User: The target is a glutaredoxin domain-containing protein from Phaeomonas parva: MNSSSRTSSGTGRSHSDSATVSDAAAVIADTPVVVFSKSYCPYCRQAKATLESLGVHYAVVELDQVEGGRQMQREVAGIVGRSSVPAVFVGGNYVGGANDGGLGGVVPLARAGKLQGMLREAGAL

The starting binder is this nanobody, numbered sequentially along its chain: EVQLVESGGGLVQAGGFLRLSCELRGSISSSIPTAWFRQAPGKEREFVAGMDEGTYYREFVKGRFTISRDNAKSTVYLQMSSLKPEDTAIYFCARQAAPIDGIEPEDYDYWGRGTQVTVSS

This is the structural model for those sequences.
Amino acid sequence: MNSSSRTSSGTGRSHSDSATVSDAAAVIADTPVVVFSKSYCPYCRQAKATLESLGVHYAVVELDQVEGGRQMQREVAGIVGRSSVPAVFVGGNYVGGANDGGLGGVVPLARAGKLQGMLREAGAL
Amino acid sequence: EVQLVESGGGLVQAGGFLRLSCELRGSISSSIPTAWFRQAPGKEREFVAGMDEGTYYREFVKGRFTISRDNAKSTVYLQMSSLKPEDTAIYFCARQAAPIDGIEPEDYDYWGRGTQVTVSS
Repeated sequence: MNSSSRTSSGTGRSHSDSATVSDAAAVIADTPVVVFSKSYCPYCRQAKATLESLGVHYAVVELDQVEGGRQMQREVAGIVGRSSVPAVFVGGNYVGGANDGGLGGVVPLARAGKLQGMLREAGAL
Repeated sequence: EVQLVESGGGLVQAGGFLRLSCELRGSISSSIPTAWFRQAPGKEREFVAGMDEGTYYREFVKGRFTISRDNAKSTVYLQMSSLKPEDTAIYFCARQAAPIDGIEPEDYDYWGRGTQVTVSS
């Protein structure tokens, strides 16, 4: 399980030279399961608990604790269209947060039995 | 039409107390998640405390602030104790139109105009 929580270094103005590539995209692509989280968020805790109940090893990026977390959250929002946490990716695909109503989420996907298949395809089970 | 009206702000010395009120006007259910945010000068609006089925708090206010609700008055409160100069900010209450998992300002649909809290040292 890759648990890297890469943060933006904050050096220079290189952001303008390669604005299409982000640290968030790399983490999403390189990590079988990643949860973008804030440590005080009850919904983030629920998403983590759901993954743990399935025996899944997952990476966490605590956006309120890591250097450059605000920038990384903006990058995730650029990918999925919302800045809400948790933001969960399985096999590089956004599956929602904990329980998103119309967007899915790990809770309803687990309840429906669909999350296990996605996790297996991603190599996380 | 949904309207949120904050009150209870003011000037207080460090160590003091304030109770902020957020009156919920309009035909919106009082059971929908409500939160308090604050914005200090030159800073972004930040989450302070929230209420849905339970309560939850940022670490910097835990043990000092309490969020509560009086459904008969359609009012949510923020009881603030042991106030510090760094608590100086405009405090806003906010509500979602429908419950979603979210703690970011963009996850909230209705906002009050804010009430100023100033804590002198």

Where does it sit?

Expert: It covers the target's Tyr40, Cys41, Pro42 and Tyr43 and the loop holding Ser83, Ser84 and Val85. CDR3 supplies most contacts, joined by CDR2 and the framework. All structures and binding outcomes here are computed, with no measurement behind them.

User: What does I103E in CDR3 do?

Expert: It is predicted to diminish binding sharply. The binder's Ile103 packs against target Tyr40, Cys41, Tyr43 and Val85, whereas the glutamate variant has no reliable pose. Burying a charge in that largely nonpolar patch is probably costly.

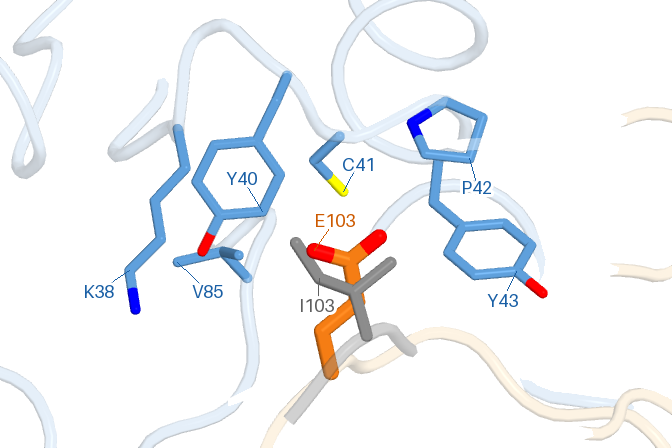
I103E beside target Tyr40, Cys41, Tyr43 and Val85, with the old side chain gray, the new one orange and target residues blue. These views use one predicted model apiece and draw its polar contacts as dashes; some don't hold up in repeat predictions, and the text doesn't count them.

User: And D101V, in the same loop?

Expert: Predicted binding diminishes steeply, and no convincing pose emerges. The binder's Asp101 rests on target Tyr43 and hydrogen-bonds to the backbone of target Asn99. Valine's side chain cannot make that bond, which may explain the loss.

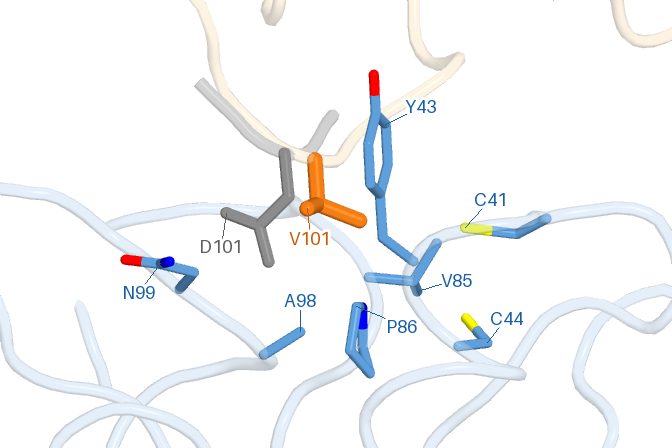
D101V laid onto the earlier pose, near target Tyr43 and Asn99.

User: What about Y56F in CDR2?

Expert: This change is predicted to boost binding, and the variant becomes the baseline. Tyr56 packs on target Pro42; Phe56 reaches both Pro42 and Tyr43. The binder's Asp101 also gains a backbone-to-backbone hydrogen bond with target Asn99. Removing the hydroxyl may let the ring settle better on this nonpolar surface.

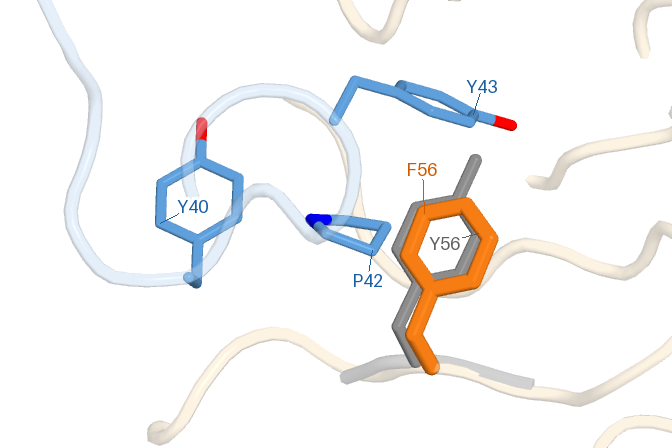
Y56F with target Tyr40, Pro42 and Tyr43.

User: How does D107L in CDR3 fare?

Expert: It is expected to diminish binding greatly. The binder's Asp107 hydrogen-bonds to target Ser84, and with leucine the pose becomes uncertain. A hydrocarbon side chain offers the serine hydroxyl no partner, a plausible cause.

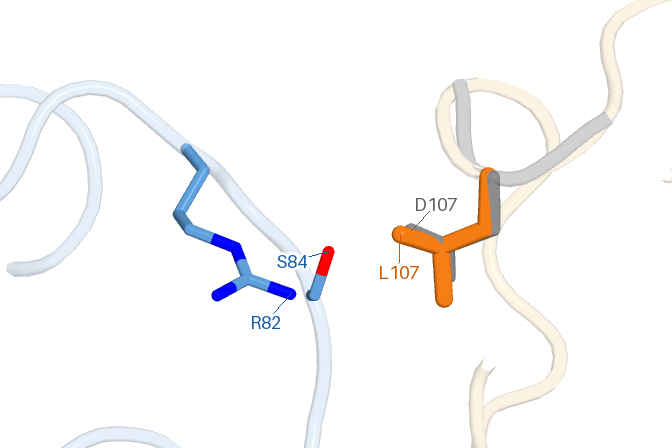
D107L laid onto the earlier pose, beside target Arg82 and Ser84.

User: What happens with Q96R, early in CDR3?

Expert: Predicted binding gets a boost, so Arg96 joins Phe56 in the baseline. Gln96 has no lasting target contact, and arginine only grazes target Tyr43, while the binder's Phe56 loses its packing on that residue. These contacts do not explain the gain.

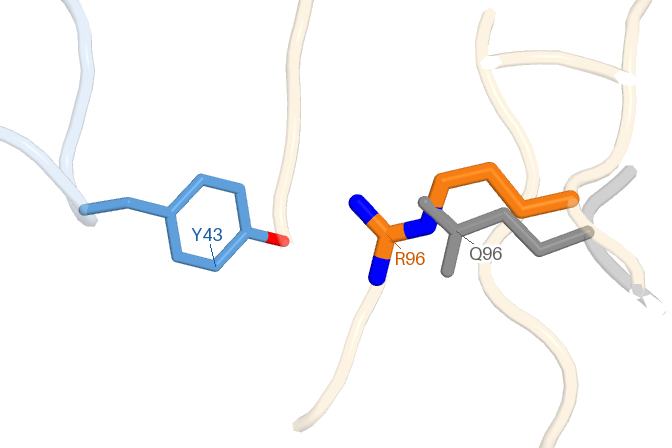
Q96R near target Tyr43.

User: Suppose F56W/E106Y/D107F are made together?

Expert: The trio is predicted to diminish binding severely. In the baseline, Phe56 packs on target Pro42, while Glu106 and Asp107 hydrogen-bond to target Ser83 and Ser84. The variant has no dependable pose. Large rings may suit the serine loop poorly, though no single change can be blamed.

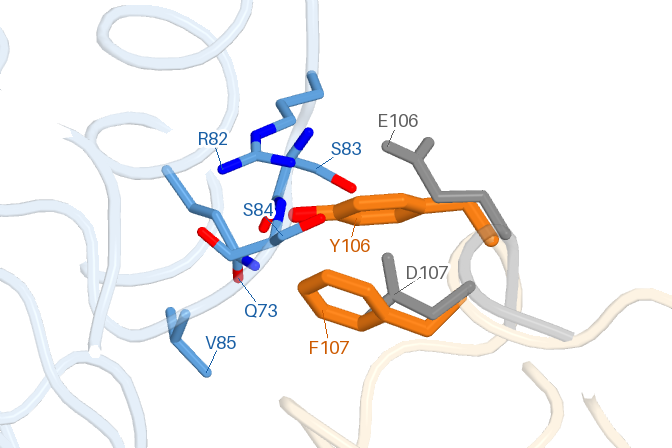
E106Y and D107F laid onto the earlier pose, near target Arg82, Ser83 and Ser84.

User: And reversing a charge with R96E?

Expert: That diminishes predicted binding. Arg96's faint touch on target Tyr43 disappears, and Glu96 finds no stable contact. Since arginine outperforms both glutamine and glutamate, extra positive charge may help this acidic CDR3, although no salt bridge from position 96 supports the idea.

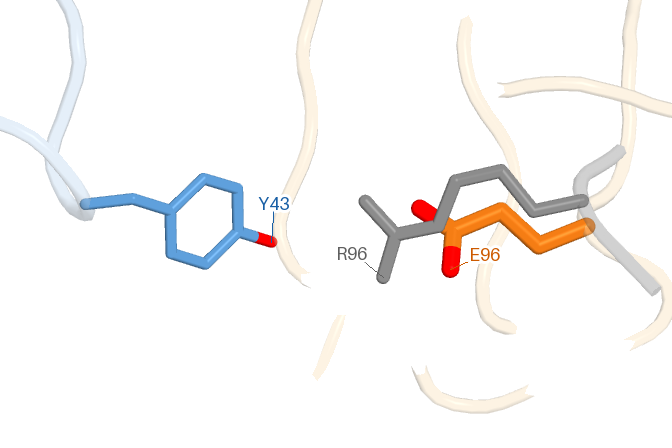
R96E near target Tyr43.

User: What does P99I/G102S/E106G do to CDR3?

Expert: It is predicted to diminish binding. Ile99 and Ser102 only brush the target, like the residues they replace, while Gly106 gives up glutamate's hydrogen bonds and packing with target Ser83. The binder shifts, gaining a salt bridge from its Glu53 to target Arg111 but losing Ile103's packing on target Val85. The lost serine contacts are one possible cause among several.

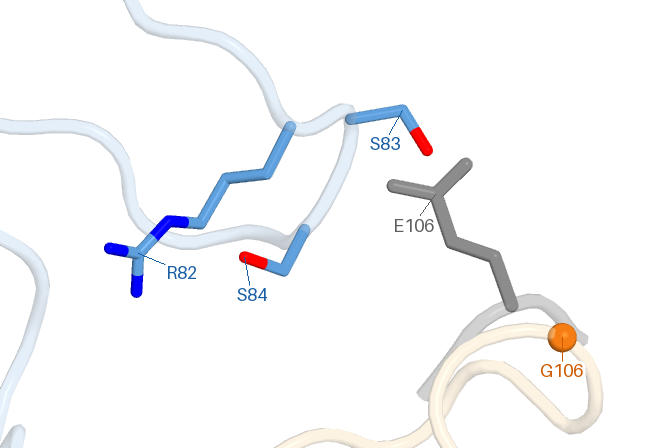
E106G beside target Arg82, Ser83 and Ser84.

User: How about F56W alone?

Expert: Predicted binding is essentially unchanged, and the baseline keeps Phe56. Tryptophan extends the packing from target Pro42 to Tyr43 and Gln46, but the pose moves, and the binder's Asp52 and Ile103 lose their contacts with target Tyr43. Gains and losses may cancel. This also points to the changes at 106 and 107 as the likelier trouble in F56W/E106Y/D107F.

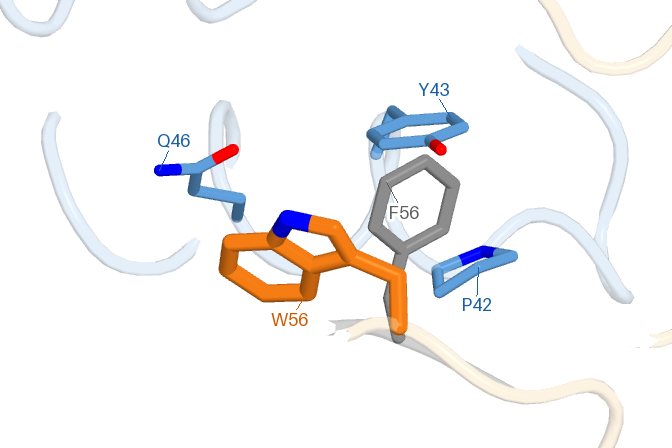
F56W with the old binder laid onto the new pose, beside target Pro42, Tyr43 and Gln46.

User: What comes of R96Y/G102T/I103A?

Expert: Binding is predicted to diminish drastically, with no trustworthy pose. The baseline's Arg96 and Gly102 make only glancing contacts, but Ile103 packs on target Lys38, Tyr40, Cys41, Tyr43 and Val85. Alanine is probably too small to fill that space, though the other changes may contribute.

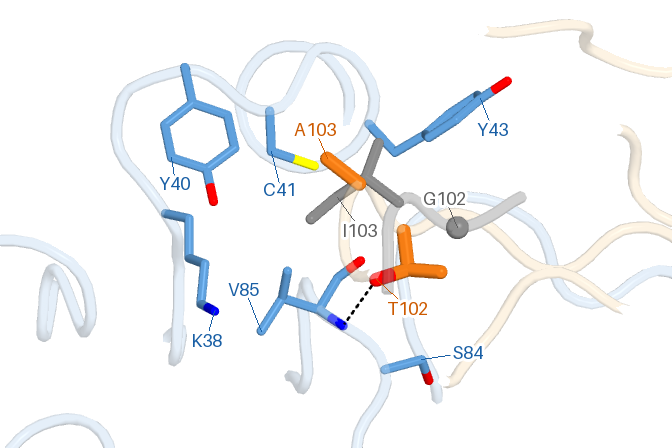
I103A and G102T among target Lys38, Tyr40, Cys41, Tyr43, Ser84 and Val85.

User: And F56L?

Expert: Leucine diminishes predicted binding by a wide margin. It packs on target Tyr43 as well as Pro42, yet the binder repositions. Despite new contacts elsewhere, its Asp52 loses a hydrogen bond to target Tyr43, and its Glu106 loses one to the backbone of target Ser83. Hydrophobicity alone seems insufficient at 56; a flat aromatic face may fit better.

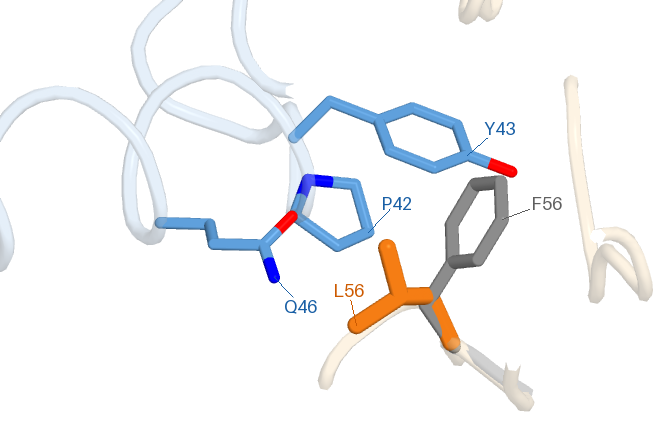
F56L with the old binder laid onto the new pose, beside target Pro42, Tyr43 and Gln46.

User: What is the effect of G102W?

Expert: It is predicted to diminish binding heavily. Gly102 skims target Tyr43 and Val85, whereas tryptophan packs on target Arg82, Ser84 and Asp100. The binder's Asp107 even gains a salt bridge to target Arg82, but its Ile103 loses target Val85. The bulky ring may disturb the loop's fit enough to outweigh the added contacts.

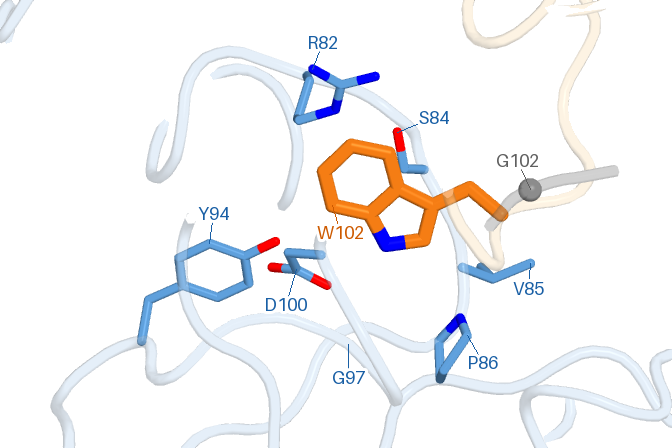
G102W among target Arg82, Ser84, Val85 and Asp100.

User: How does I100P/E104G/E106D compare with the baseline?

Expert: Predicted binding diminishes. Pro100 keeps isoleucine's packing on target Asp100 and adds Arg82. However, Gly104 forfeits glutamate's salt bridge to target Lys38 and hydrogen bond to target Gln73, and the shorter Asp106 hardly reaches target Ser83. Those polar losses probably outweigh the new packing, but their separate effects are unknown.

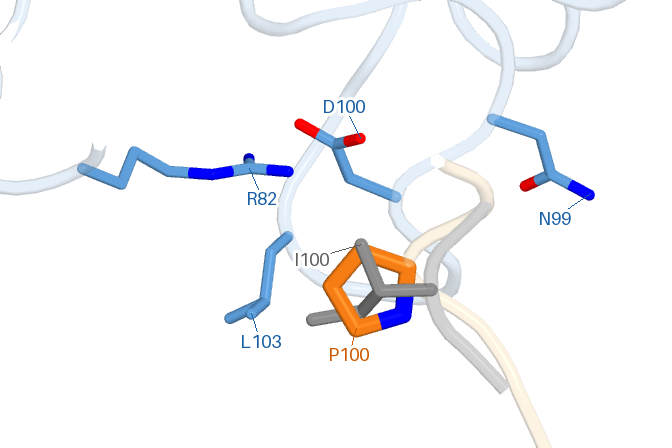
I100P near target Arg82, Asn99, Asp100 and Leu103.

User: What about R96S/A98R/P99F?

Expert: Together they are predicted to boost binding, and all three enter the baseline. Ser96 loses arginine's light touch on target Tyr43, while Arg98 grazes target Asp100 where alanine had no regular contact. Phe99 forms a backbone-to-backbone hydrogen bond with target Gly101; proline, which only brushed it, lacks the amide hydrogen to donate such a bond.

The binder's framework Phe47 also moves from target Tyr40 onto Pro42 and Tyr43, and its Phe56 regains Tyr43, though its Asp52 loses a hydrogen bond there. The credit belongs to the set, since no variant isolates one change.

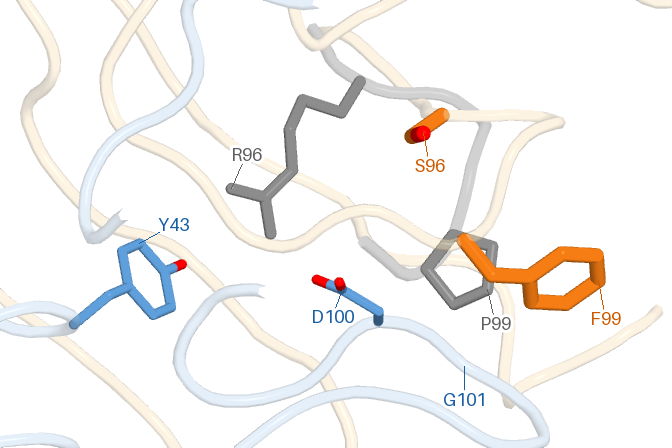
P99F and R96S with target Tyr43, Asp100 and Gly101.

User: What does D107S do?

Expert: It is expected to diminish binding markedly. The binder's Asp107 hydrogen-bonds to and packs on target Ser84, which Ser107 scarcely contacts. With leucine also faring badly, the position seems to need aspartate's particular reach and carboxylate, beyond mere size or polarity.

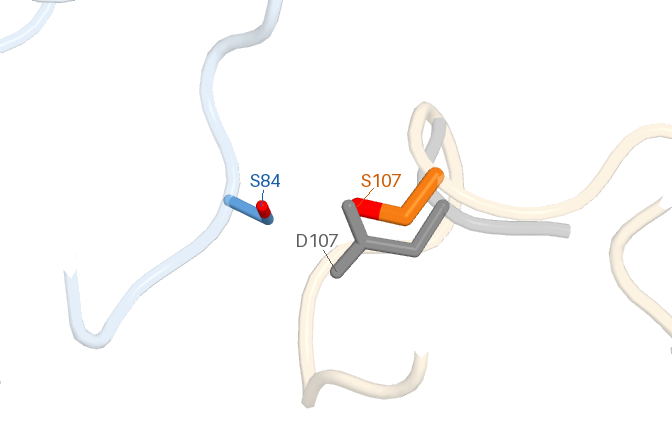
D107S beside target Ser84.

User: And F56Y/F99P/I100T?

Expert: A large drop is predicted, so these changes diminish modelled binding. Tyr56 retains target Pro42 but loses phenylalanine's packing on Tyr43 and Gln46. Pro99 lacks the backbone bond to target Gly101, and Thr100 gives up isoleucine's packing on target Arg82. The result fits the earlier gains at 56 and 99 without apportioning the loss.

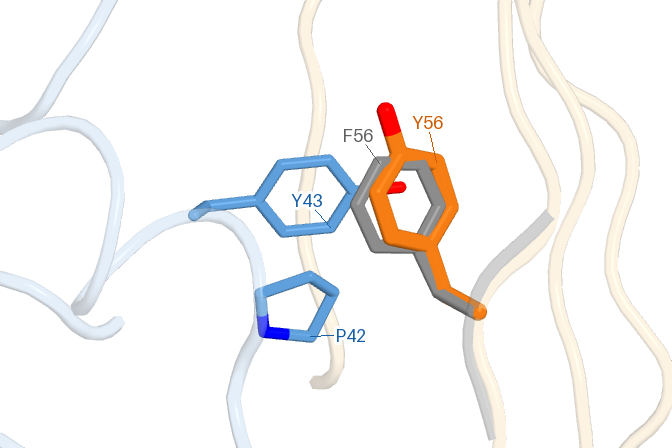
F56Y with the old binder laid onto the new pose, beside target Pro42 and Tyr43.

User: How does D52N/F56Y/G102F turn out?

Expert: It is predicted to diminish binding strongly. In CDR2, Asn52 brushes target Tyr43 where aspartate brushed target Asn99, and Tyr56 keeps phenylalanine's packing while adding a hydrogen bond to target Gln46. Phe102, unlike glycine, packs on target Ser84.

Elsewhere, the binder's Ile100, Ile103 and Glu104 lose contacts with target Arg82, Lys38 and Gln73 respectively, and its Asp101 approaches the like-charged target Asp100. Bulk at 102 is a suspect, given G102W, but is not isolated here.

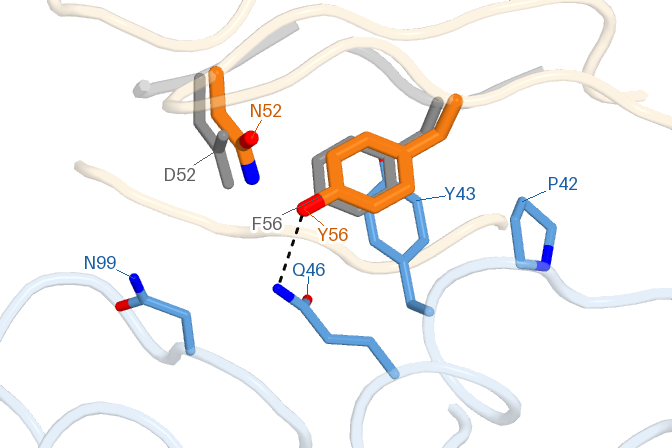
F56Y and D52N near target Pro42, Tyr43, Gln46 and Asn99.

User: Which design is best overall?

Expert: The one carrying Y56F/Q96S/A98R/P99F relative to the start. It has a confidently modelled interface and is predicted to bind far better than the starting nanobody: EVQLVESGGGLVQAGGFLRLSCELRGSISSSIPTAWFRQAPGKEREFVAGMDEGTFYREFVKGRFTISRDNAKSTVYLQMSSLKPEDTAIYFCARSARFIDGIEPEDYDYWGRGTQVTVSS

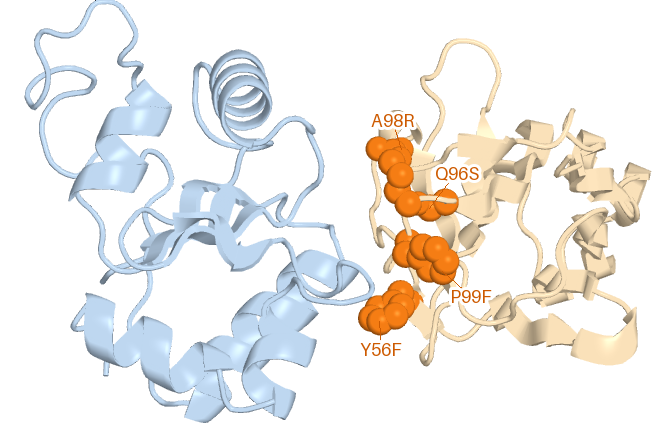
The whole final complex, with the target pale blue, the binder pale orange and side chains that differ from the start as orange spheres.

User: So what does this target want from a binder?

Expert: The predictions favor a nonpolar center with well-placed acids around it. The binder's Ile103 fills the patch formed by target Lys38, Tyr40, Cys41, Tyr43 and Val85. Binder Phe47 and Phe56 cover target Pro42 and Tyr43, while binder Arg58 rests on target Tyr40. At 56, phenylalanine is preferred to tyrosine, tryptophan does about as well, and leucine does poorly.

Among the binder's acids, single changes support keeping Asp101 against target Tyr43 and Asp107 against target Ser84. Evidence from combined changes also favors Glu104 for target Lys38 and Gln73, and Glu106 for target Ser83. The binder's Ser96, Arg98 and Phe99 are favored as a group, with a backbone bond to target Gly101, and its Ile100 packs on target Arg82.

The predictions argue against a negative charge at binder positions 96 or 103, bulk in place of Gly102, and hydrophobic or shortened replacements for the acids. Extra contacts offer little when they come at the expense of those already holding CDR3 in place.